User: Which surface of the target does this antibody Fv cover? The target is a nucleotidyltransferase domain from Bacteroidales.

Target: MNRKELVKRLKYMIKSVAPNSQTILYGSEARGEAKQNSDIDILILVDKDTVSPMEEDVITAPIYDLEIETGTIISPIVMTRKAWEAAKRKTVFYYNVMKDGVLL

Starting Fv: VH: QVQLVQSGAEVKKPGASVKVSCKASGYTSTDHDTHWVRQAPGQGLEWMGRIFHKVGVTKYAPRLQDRVTMTRDTSTSTVYMELSSLRSEDTAVYYCARDEPGRFSGAYWGQGTTVTVSS VL: DVVMTQSPLSLPVTLGQPASISCKSSQSLVDNDGDNYLNWFQQRPGQSPRRLIYEASNRASGVPDRFSGSGSGTDFTLKISRVEAEDVGVYYCMQTLQAPLTFGQGTRLEIK

Predicted structure:
């Protein structure tokens, strides 16, 4: 499975487990600079006031299984949309994701 | 190649429940949705819902959400659709459908299960 | 819900002639990735649906090249360049962009 196909598979899997979420690809993959052993960095924004550890595990468990299956490191971050918007203009991370990120 | 084999035809009385199975054979993974679609005699296709096999997350059609339950058994590659409080308008052929891991486009369909609700 | 409207609903065709089926959606079926989440199916009498076209224009494996799909956004077309006797059946479009997934009403193709 090539890296672009893996990113598309991630998009559809996340939509299946978190249908009201928004997923943003960022980092070297989003910039088109990824190498064979680069991480795939994704930010998953859920439309809830809070997300419990159990709710997060429902989303991330199949992602980690896919990481094992493919040998590609996938680094998911799950946040509420509310928490993400609260970080607006406050962190270097927010700026970098907004600069380079690709909505999946 | 994936094959989807469904359980046999059922005849039910109004108010009963029916549980239809859909078993995948061939090489399969758990990173996919299984969708259920039904077709009343002489009518078109109606999507009922889907289940993501790996973790069991479901999404149901709003018109059926109070009566439909989908479950899966990962050890046997089988999904189940249960429809409760049956009515005569639930008489239909029930299909399961899926794809390879990735987006759903209806690549594989089961043979269909006829459910007849006698009045 | 996304409403899918097919026309015509009944399509009598002379053997060997072309056929064209329209499918219109109540909203755009294009996602961020630029793909159209529109699929076409054939259902022969007494059989399960069979996928013909996915993503509006991609022919599924094993489907004869006389079948083609086109369109984008809200307007889609399935064409059969030369109808054969085995093409008798009902044709459906289906959107998979958002739940509930929805089908067109179906187009019954018959040989006249």
């Amino acid at each position: 499975m090539n890296r672009k196909e893996l990113v598309k598979r991630l998009k559809y899997m996340i939509k299946s487990v978190a249908p009201n979420s928004q997923t943003i690809l960022y980092g070297s993959e989003a910039r088109g600079e990824a190498k064979q052993n680069s991480d795939i960095d994704i930010l998953i924004l859920v439309d809830k006031d809070t997300v419990s550890p159990m709710e997060e595990d429902v989303i991330t468990a199949p992602i980690y299984d896919l990481e094992i299956e493919t040998g590609t490191i996938i680094s998911p971050i799950v946040m509420t949309r509310k928490a993400w918007e609260a970080a607006k203009r406050k962190t270097v991370f927010y700026y970098n994701v907004m600069k380079d990120g690709v909505l999946l | 190649q994936v094959q989807l084999v469904q359980s046999g035809a059922e005849v039910k009385k109004p108010g009963a429940s029916v549980k239809v199975s859909c078993k995948a054979s061939g090489y399969t993974s758990t990173d996919h949705d299984t969708h259920w679609v039904r077709q009343a005699p002489g009518q078109g296709l109606e999507w009922m819902g889907r289940i993501f096999h790996k973790v069991g997350v479901t999404k149901y059609a709003p018109r059926l959400q109070d009566r439909v339950t989908m479950t899966r058994d990962t050890s046997t590659s089988t999904v189940y659709m249960e429809l409760s409080s049956l009515r005569s308008e639930d008489t239909a052929v029930y299909y399961c459908a899926r794809d390879e891991p990735g987006r759903f486009s209806g690549a594989y369909w089961g043979q269909g299960t006829t459910v007849t609700v006698s009045s | 819900d996304v409403v899918m409207t097919q026309s015509p609903l009944s399509l009598p065709v002379t053997l060997g002639q072309p056929a064209s089926i329209s499918c219109k959606s109540s909203q755009s079926l294009v996602d961020n990735d630029g793909d159209n989440y529109l699929n076409w199916f054939q259902q022969r009498p007494g059989q399960s649906p069979r996928r013909l076209i996915y993503e509006a224009s991609n022919r599924a494996s094993g489907v004869p090249d006389r079948f083609s799909g086109s369109g984008s956004g809200t307007d889609f077309t399935l064409k059969i360049s030369r109808v054969e006797a085995e093409d008798v059946g009902v044709y459906y479009c289906m959107q998979t962009l958002q739940a509930p997934l929805t089908f067109g009403q179906g187009t019954r193709l018959e040989i006249k």

Expert: It covers a mostly helical face, where Tyr12, Met13, Ser16, Val17 and Pro62 are bordered by basic Lys8, Arg9 and Lys11 and by acidic Asp65. Every structure and binding outcome here is computed, not measured. Target residues have no prefix, while H: and L: mark the antibody's heavy and light chains, each numbered sequentially.

User: In CDR-H2, H:Phe52 rests against Met13, Ser16, Val17 and Pro62, while H:Lys54 touches Pro62 and forms a salt bridge with Asp65. Does H:F52L with H:K54Y impair binding?

Expert: Yes, predicted binding is impaired, and no reliable pose emerges. Losing the ring, the salt bridge or both could be responsible.

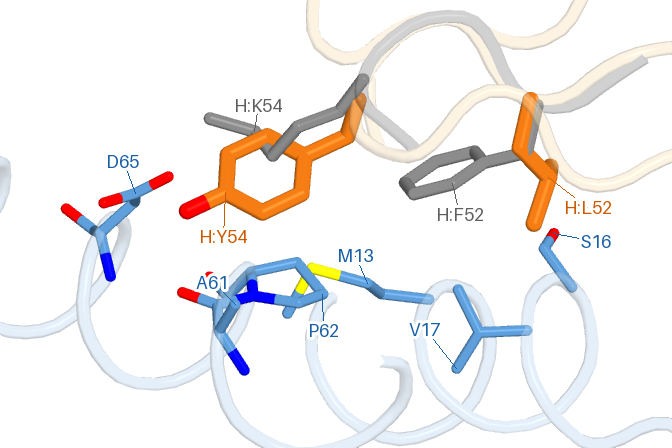
H:F52L and H:K54Y are overlaid on the earlier pose near Met13, Pro62 and Asp65, with old side chains gray, new ones orange and target residues blue. The close-ups each come from a single predicted structure, whose polar contacts are dashed; the text counts only contacts that most of the models share.

User: H:Arg103 in CDR-H3 lies against Tyr12 and hydrogen-bonds to it, but sits near the like charge of Lys8. Should H:R103W be avoided?

Expert: Yes, modelled binding drops. The pose is uncertain, but a rigid indole may fit poorly where flexible arginine lay.

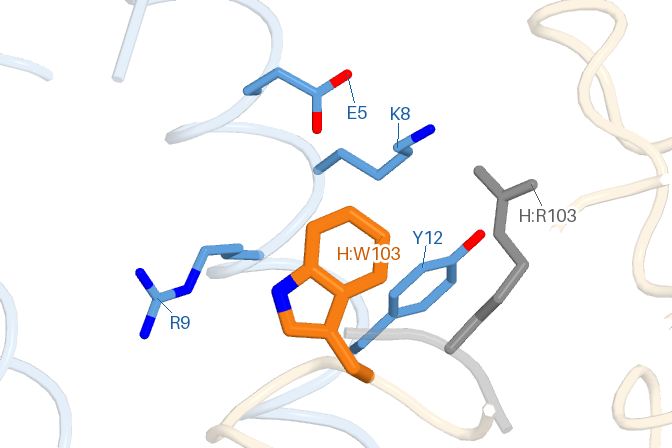
H:R103W is shown with Lys8, Arg9 and Tyr12.

User: In CDR-L1, L:Asn32 touches Leu103, and L:Tyr37 packs and hydrogen-bonds with Tyr12. Is L:N32Y with L:Y37T better, worse or the same as the current lead?

Expert: Worse, by prediction, with no dependable placement. Threonine may be too short to replace the ring, though either mutation could be at fault.

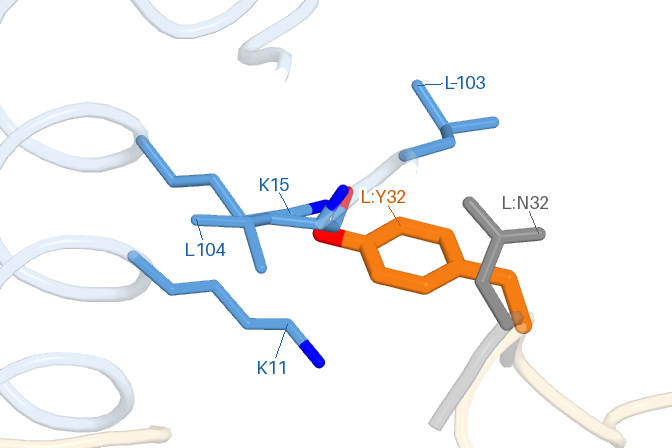
L:N32Y is shown with Lys11, Lys15 and Leu103.

User: H:Asp33 in CDR-H1 hydrogen-bonds to Ser16. True or false: H:D33L strengthens binding.

Expert: False; computed binding gets weaker. The new contacts are unclear, but leucine's side chain cannot hydrogen-bond, and this design apparently does not offset the loss.

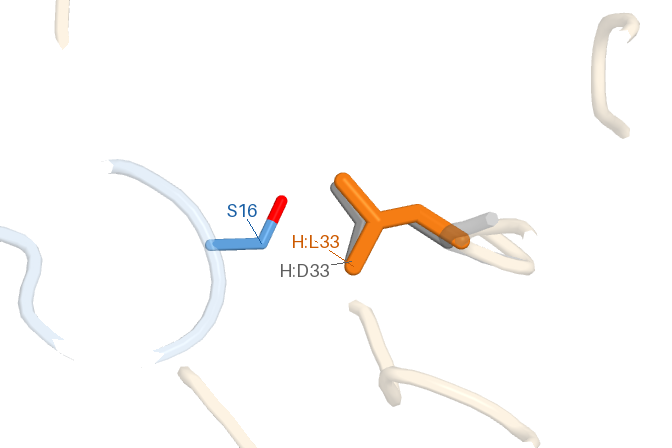
H:D33L is overlaid on the earlier pose beside Ser16.

User: H:Arg50 in CDR-H2 touches Ser16 and hydrogen-bonds to its backbone. Gain, loss or no change from H:R50Q?

Expert: A predicted loss, leaving the pose unresolved. The shorter glutamine may not reach that backbone.

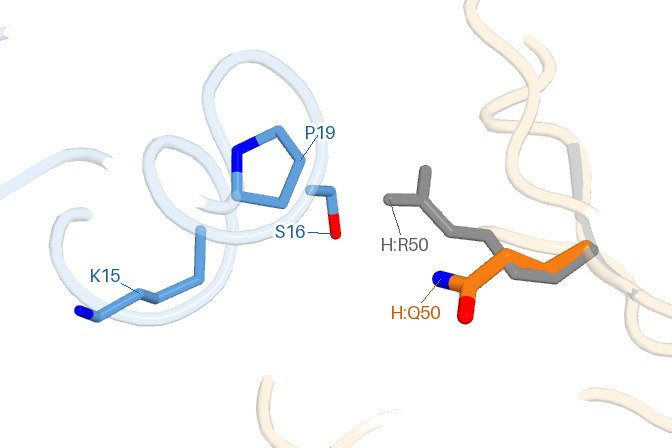
H:R50Q is overlaid on the earlier pose near Lys15, Ser16 and Pro19.

User: Does H:F52R, replacing the ring against Met13, Ser16, Val17 and Pro62, impair binding?

Expert: Yes, binding is expected to suffer. No trustworthy pose results, but this largely nonpolar patch probably accommodates a charge poorly.

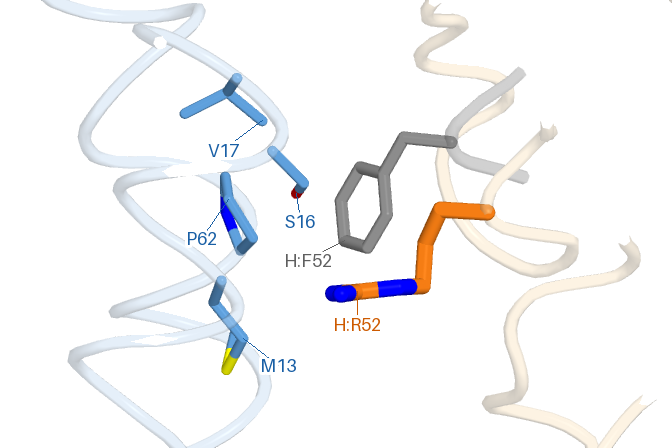
H:F52R is shown with Met13, Ser16, Val17 and Pro62.

User: H:Lys54 touches Pro62 and pairs with Asp65. Should H:K54R be avoided?

Expert: No, it boosts predicted binding and becomes the current lead. Arginine keeps both contacts and adds Ala61. H:Asp31 trades its Arg9 salt bridge for contact with Met13 and Pro62, leaving the like charge of Glu69 for that of Asp65, and H:Val55 releases Pro62. The gain may reflect this rearrangement more than arginine itself.

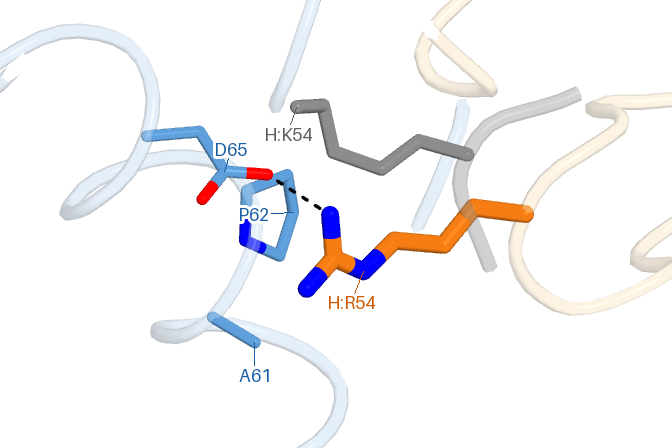
H:K54R is shown with Ala61, Pro62 and Asp65.

User: H:His32 in CDR-H1 has no consistent target contact. Is H:H32T better, worse or the same as the current lead?

Expert: Better in the predictions, so it is carried forward with H:K54R. Threonine makes no lasting contact either. H:Val55 and H:Val57 settle against Val17 and H:Asp31 against Asp65, while some contact with Met13 and Ala61 disappears. The effect is presumably indirect, perhaps through loop shape.

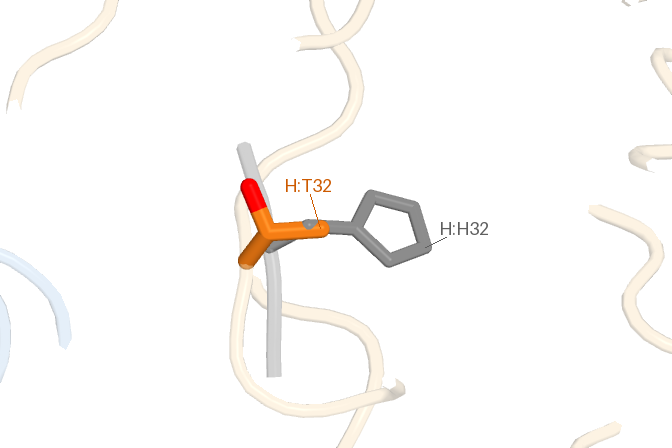
H:H32T is shown with no target residue close enough to draw.

User: H:Arg103 still packs and hydrogen-bonds with Tyr12. True or false: H:R103Y strengthens binding.

Expert: False; modelled binding gets much weaker, with no clear pose. As with tryptophan, a neutral ring may be a poor substitute for a flexible, charged chain.

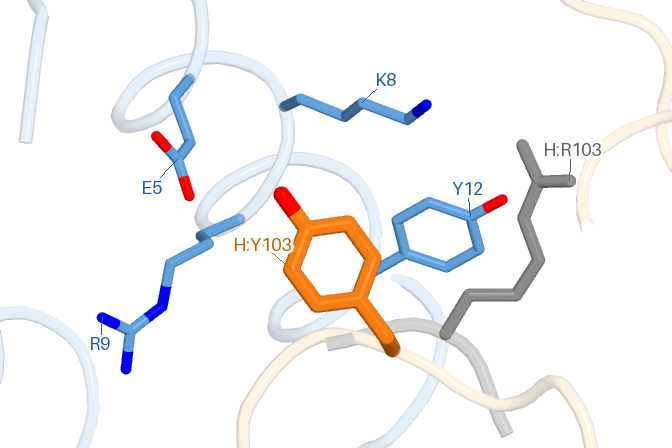
H:R103Y is shown with Lys8, Arg9 and Tyr12.

User: L:Tyr37 leans on Tyr12 in the current lead. Gain, loss or no change from L:Y37G?

Expert: A large computed loss. Glycine has no stable target contact, and H:Asp31 shifts back toward Arg9. Removing the ring may leave a gap or loosen CDR-L1.

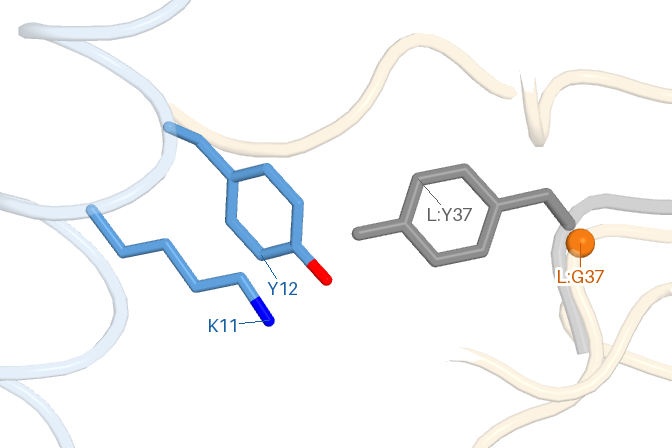
L:Y37G is shown with Lys11 and Tyr12.

User: Does H:F52W, enlarging the ring against Met13, Ser16, Val17 and Pro62, impair binding?

Expert: Yes, predicted binding is severely impaired. The Fv cannot be placed reliably, but the space may be too tight for tryptophan.

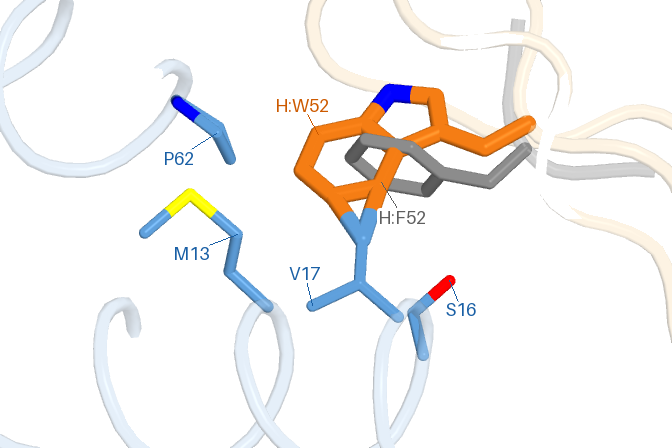
H:F52W is shown with Met13, Ser16, Val17 and Pro62.

User: H:Asp33 hydrogen-bonds to Ser16, and H:Arg103 to Tyr12. Should combining H:D33L and H:R103Y be avoided?

Expert: Yes, expected binding drops sharply, and the contacts are unresolved. H:R103Y alone is very damaging in this lead, so leucine need not be the cause.

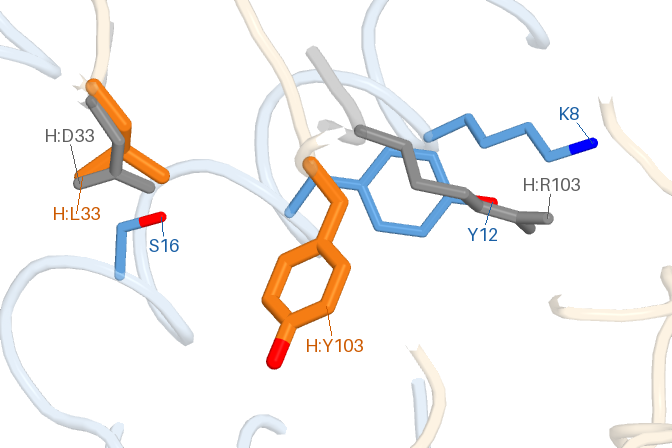
H:D33L and H:R103Y are overlaid on the earlier pose near Lys8, Tyr12 and Ser16.

User: H:Arg54 now lies against Asp65 in a salt bridge. Is the reversion H:R54K better, worse or the same?

Expert: About the same, by prediction. Lysine keeps the salt bridge, suggesting that either positive side chain serves in this setting. The current lead retains arginine.

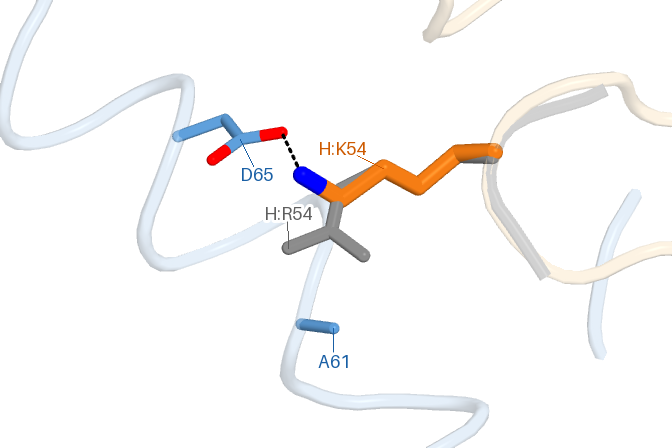
H:R54K is shown with Ala61 and Asp65.

User: H:Phe52 covers Met13, Ser16, Val17 and Pro62, and H:Arg103 engages Tyr12. True or false: H:F52Y with H:R103Y strengthens binding.

Expert: False; computed binding weakens. H:Tyr52 loses Met13 but keeps the rest, and H:Tyr103 touches Tyr12 without a hydrogen bond. New salt bridges, H:Asp31 to Arg9 and L:Glu55 to Lys8, apparently do not compensate. The effect of H:F52Y alone is unknown.

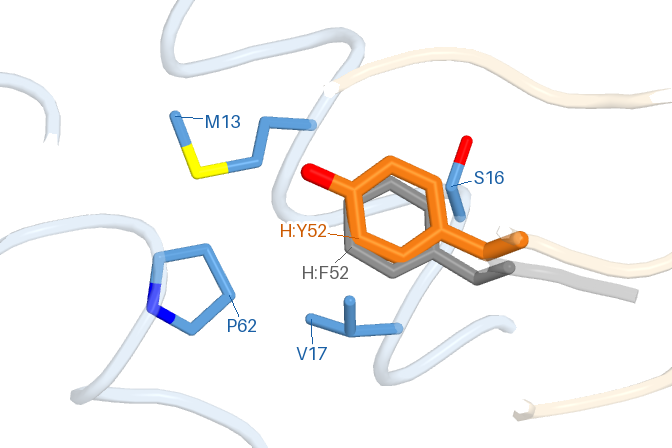
H:F52Y is shown with Met13, Ser16, Val17 and Pro62.

User: L:Asp31 in CDR-L1 forms salt bridges with Lys11 and Lys15. Gain, loss or no change from L:D31R?

Expert: A large predicted loss, without a credible pose. Reversing the charge probably turns attraction to these lysines into repulsion.

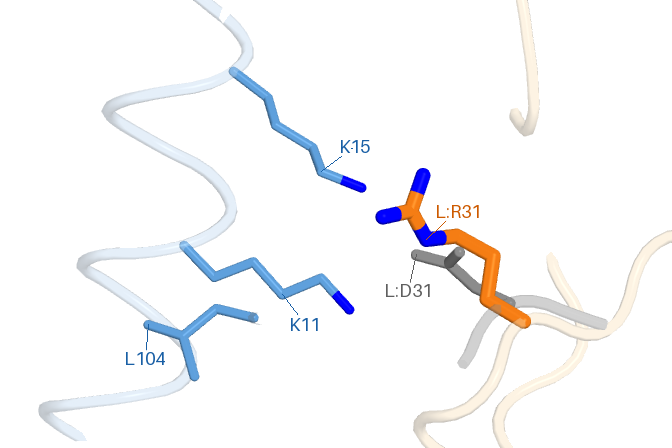
L:D31R is overlaid on the earlier pose near Lys11 and Lys15.

User: H:Asp33 hydrogen-bonds to Ser16, while L:Leu101 in CDR-L3 has no persistent target contact. Does H:D33L with L:L101Y impair binding?

Expert: No, it greatly improves modelled binding, and both mutations join the current lead. H:Leu33 nestles against Tyr12 and Ser16 and makes a backbone hydrogen bond with Tyr12. H:Asp99 takes over packing and hydrogen bonding with Tyr12 from H:Arg103. H:Asp31 regains Met13, and L:Asn32 loses a hydrogen bond to Lys11.

L:Tyr101 has no lasting target contact, but may reshape the neighboring loops so that leucine fits. Credit remains uncertain, because this design also carries H:H32T and H:K54R, which the lone H:D33L design lacks.

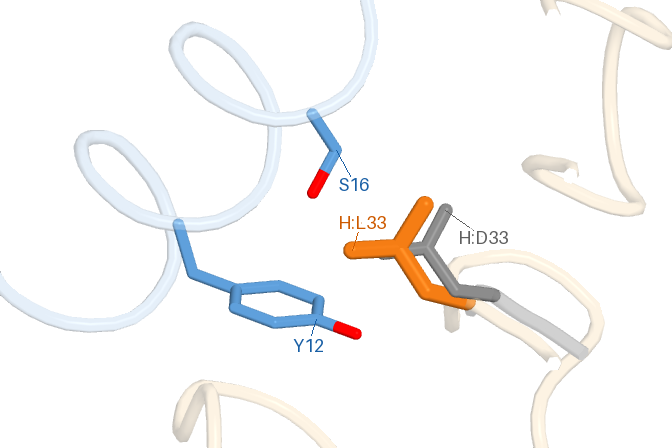
H:D33L is shown with Tyr12 and Ser16.

User: L:Tyr37 now only grazes Lys11 and Lys15. Should L:Y37K be avoided?

Expert: Yes, predicted binding drops. The new lysine finds no steady partner on the target, H:Arg103 stops packing against Lys8, and L:Asn32 trades Leu103 for a hydrogen bond to the Leu104 backbone. The ring may support the loop, and a positive charge probably suits this basic surface poorly.

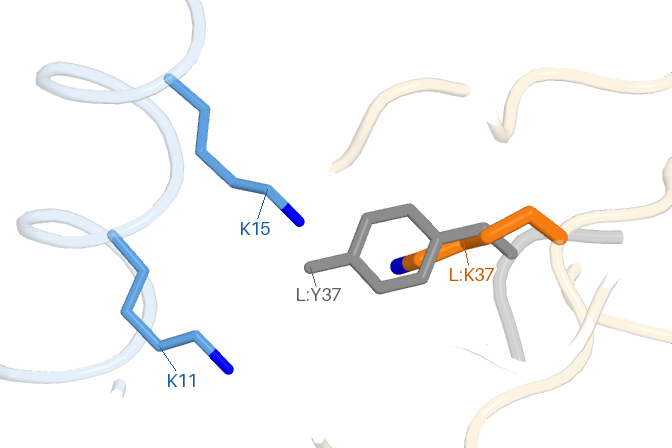
L:Y37K is shown with Lys11 and Lys15.

User: Which design is best overall?

Expert: The one carrying H:H32T, H:D33L, H:K54R and L:L101Y. It is predicted to bind far better than the start, with a confidently modelled interface.

Its sequence: VH: QVQLVQSGAEVKKPGASVKVSCKASGYTSTDTLTHWVRQAPGQGLEWMGRIFHRVGVTKYAPRLQDRVTMTRDTSTSTVYMELSSLRSEDTAVYYCARDEPGRFSGAYWGQGTTVTVSS VL: DVVMTQSPLSLPVTLGQPASISCKSSQSLVDNDGDNYLNWFQQRPGQSPRRLIYEASNRASGVPDRFSGSGSGTDFTLKISRVEAEDVGVYYCMQTLQAPYTFGQGTRLEIK

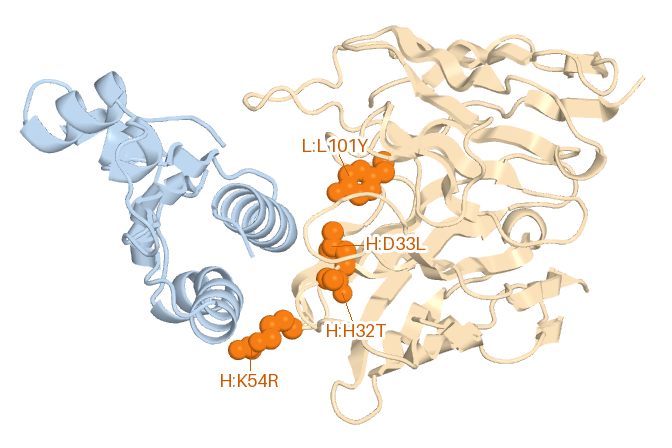
The whole complex shows the target in pale blue and the Fv in pale orange, with mutated side chains as orange spheres.

User: What does this target want from a binder?

Expert: The predictions favor a closely fitted nonpolar center: H:Phe52 against Ser16, Val17 and Pro62, H:Phe104 against Tyr12 and Lys15, and H:Leu33 against Tyr12 and Ser16. That leucine is favored only in the design that also has L:Tyr101, H:Thr32 and H:Arg54. Hydrogen bonds run from H:Arg50 to the Ser16 backbone and from H:Asp99 to Tyr12.

Around the center, they favor complementary charges: arginine or lysine at H:54 for Asp65, acidic L:Asp31 and L:Asp33 for Lys11, and L:Asp35 and L:Glu55 for Lys8. H:Arg103 is worth keeping despite its closeness to Lys8.

They disfavor arginine or tryptophan at H:52, aromatic rings at H:103, glutamine at H:50, removal of the L:Tyr37 ring, and new positive charges in CDR-L1 facing the target's lysines.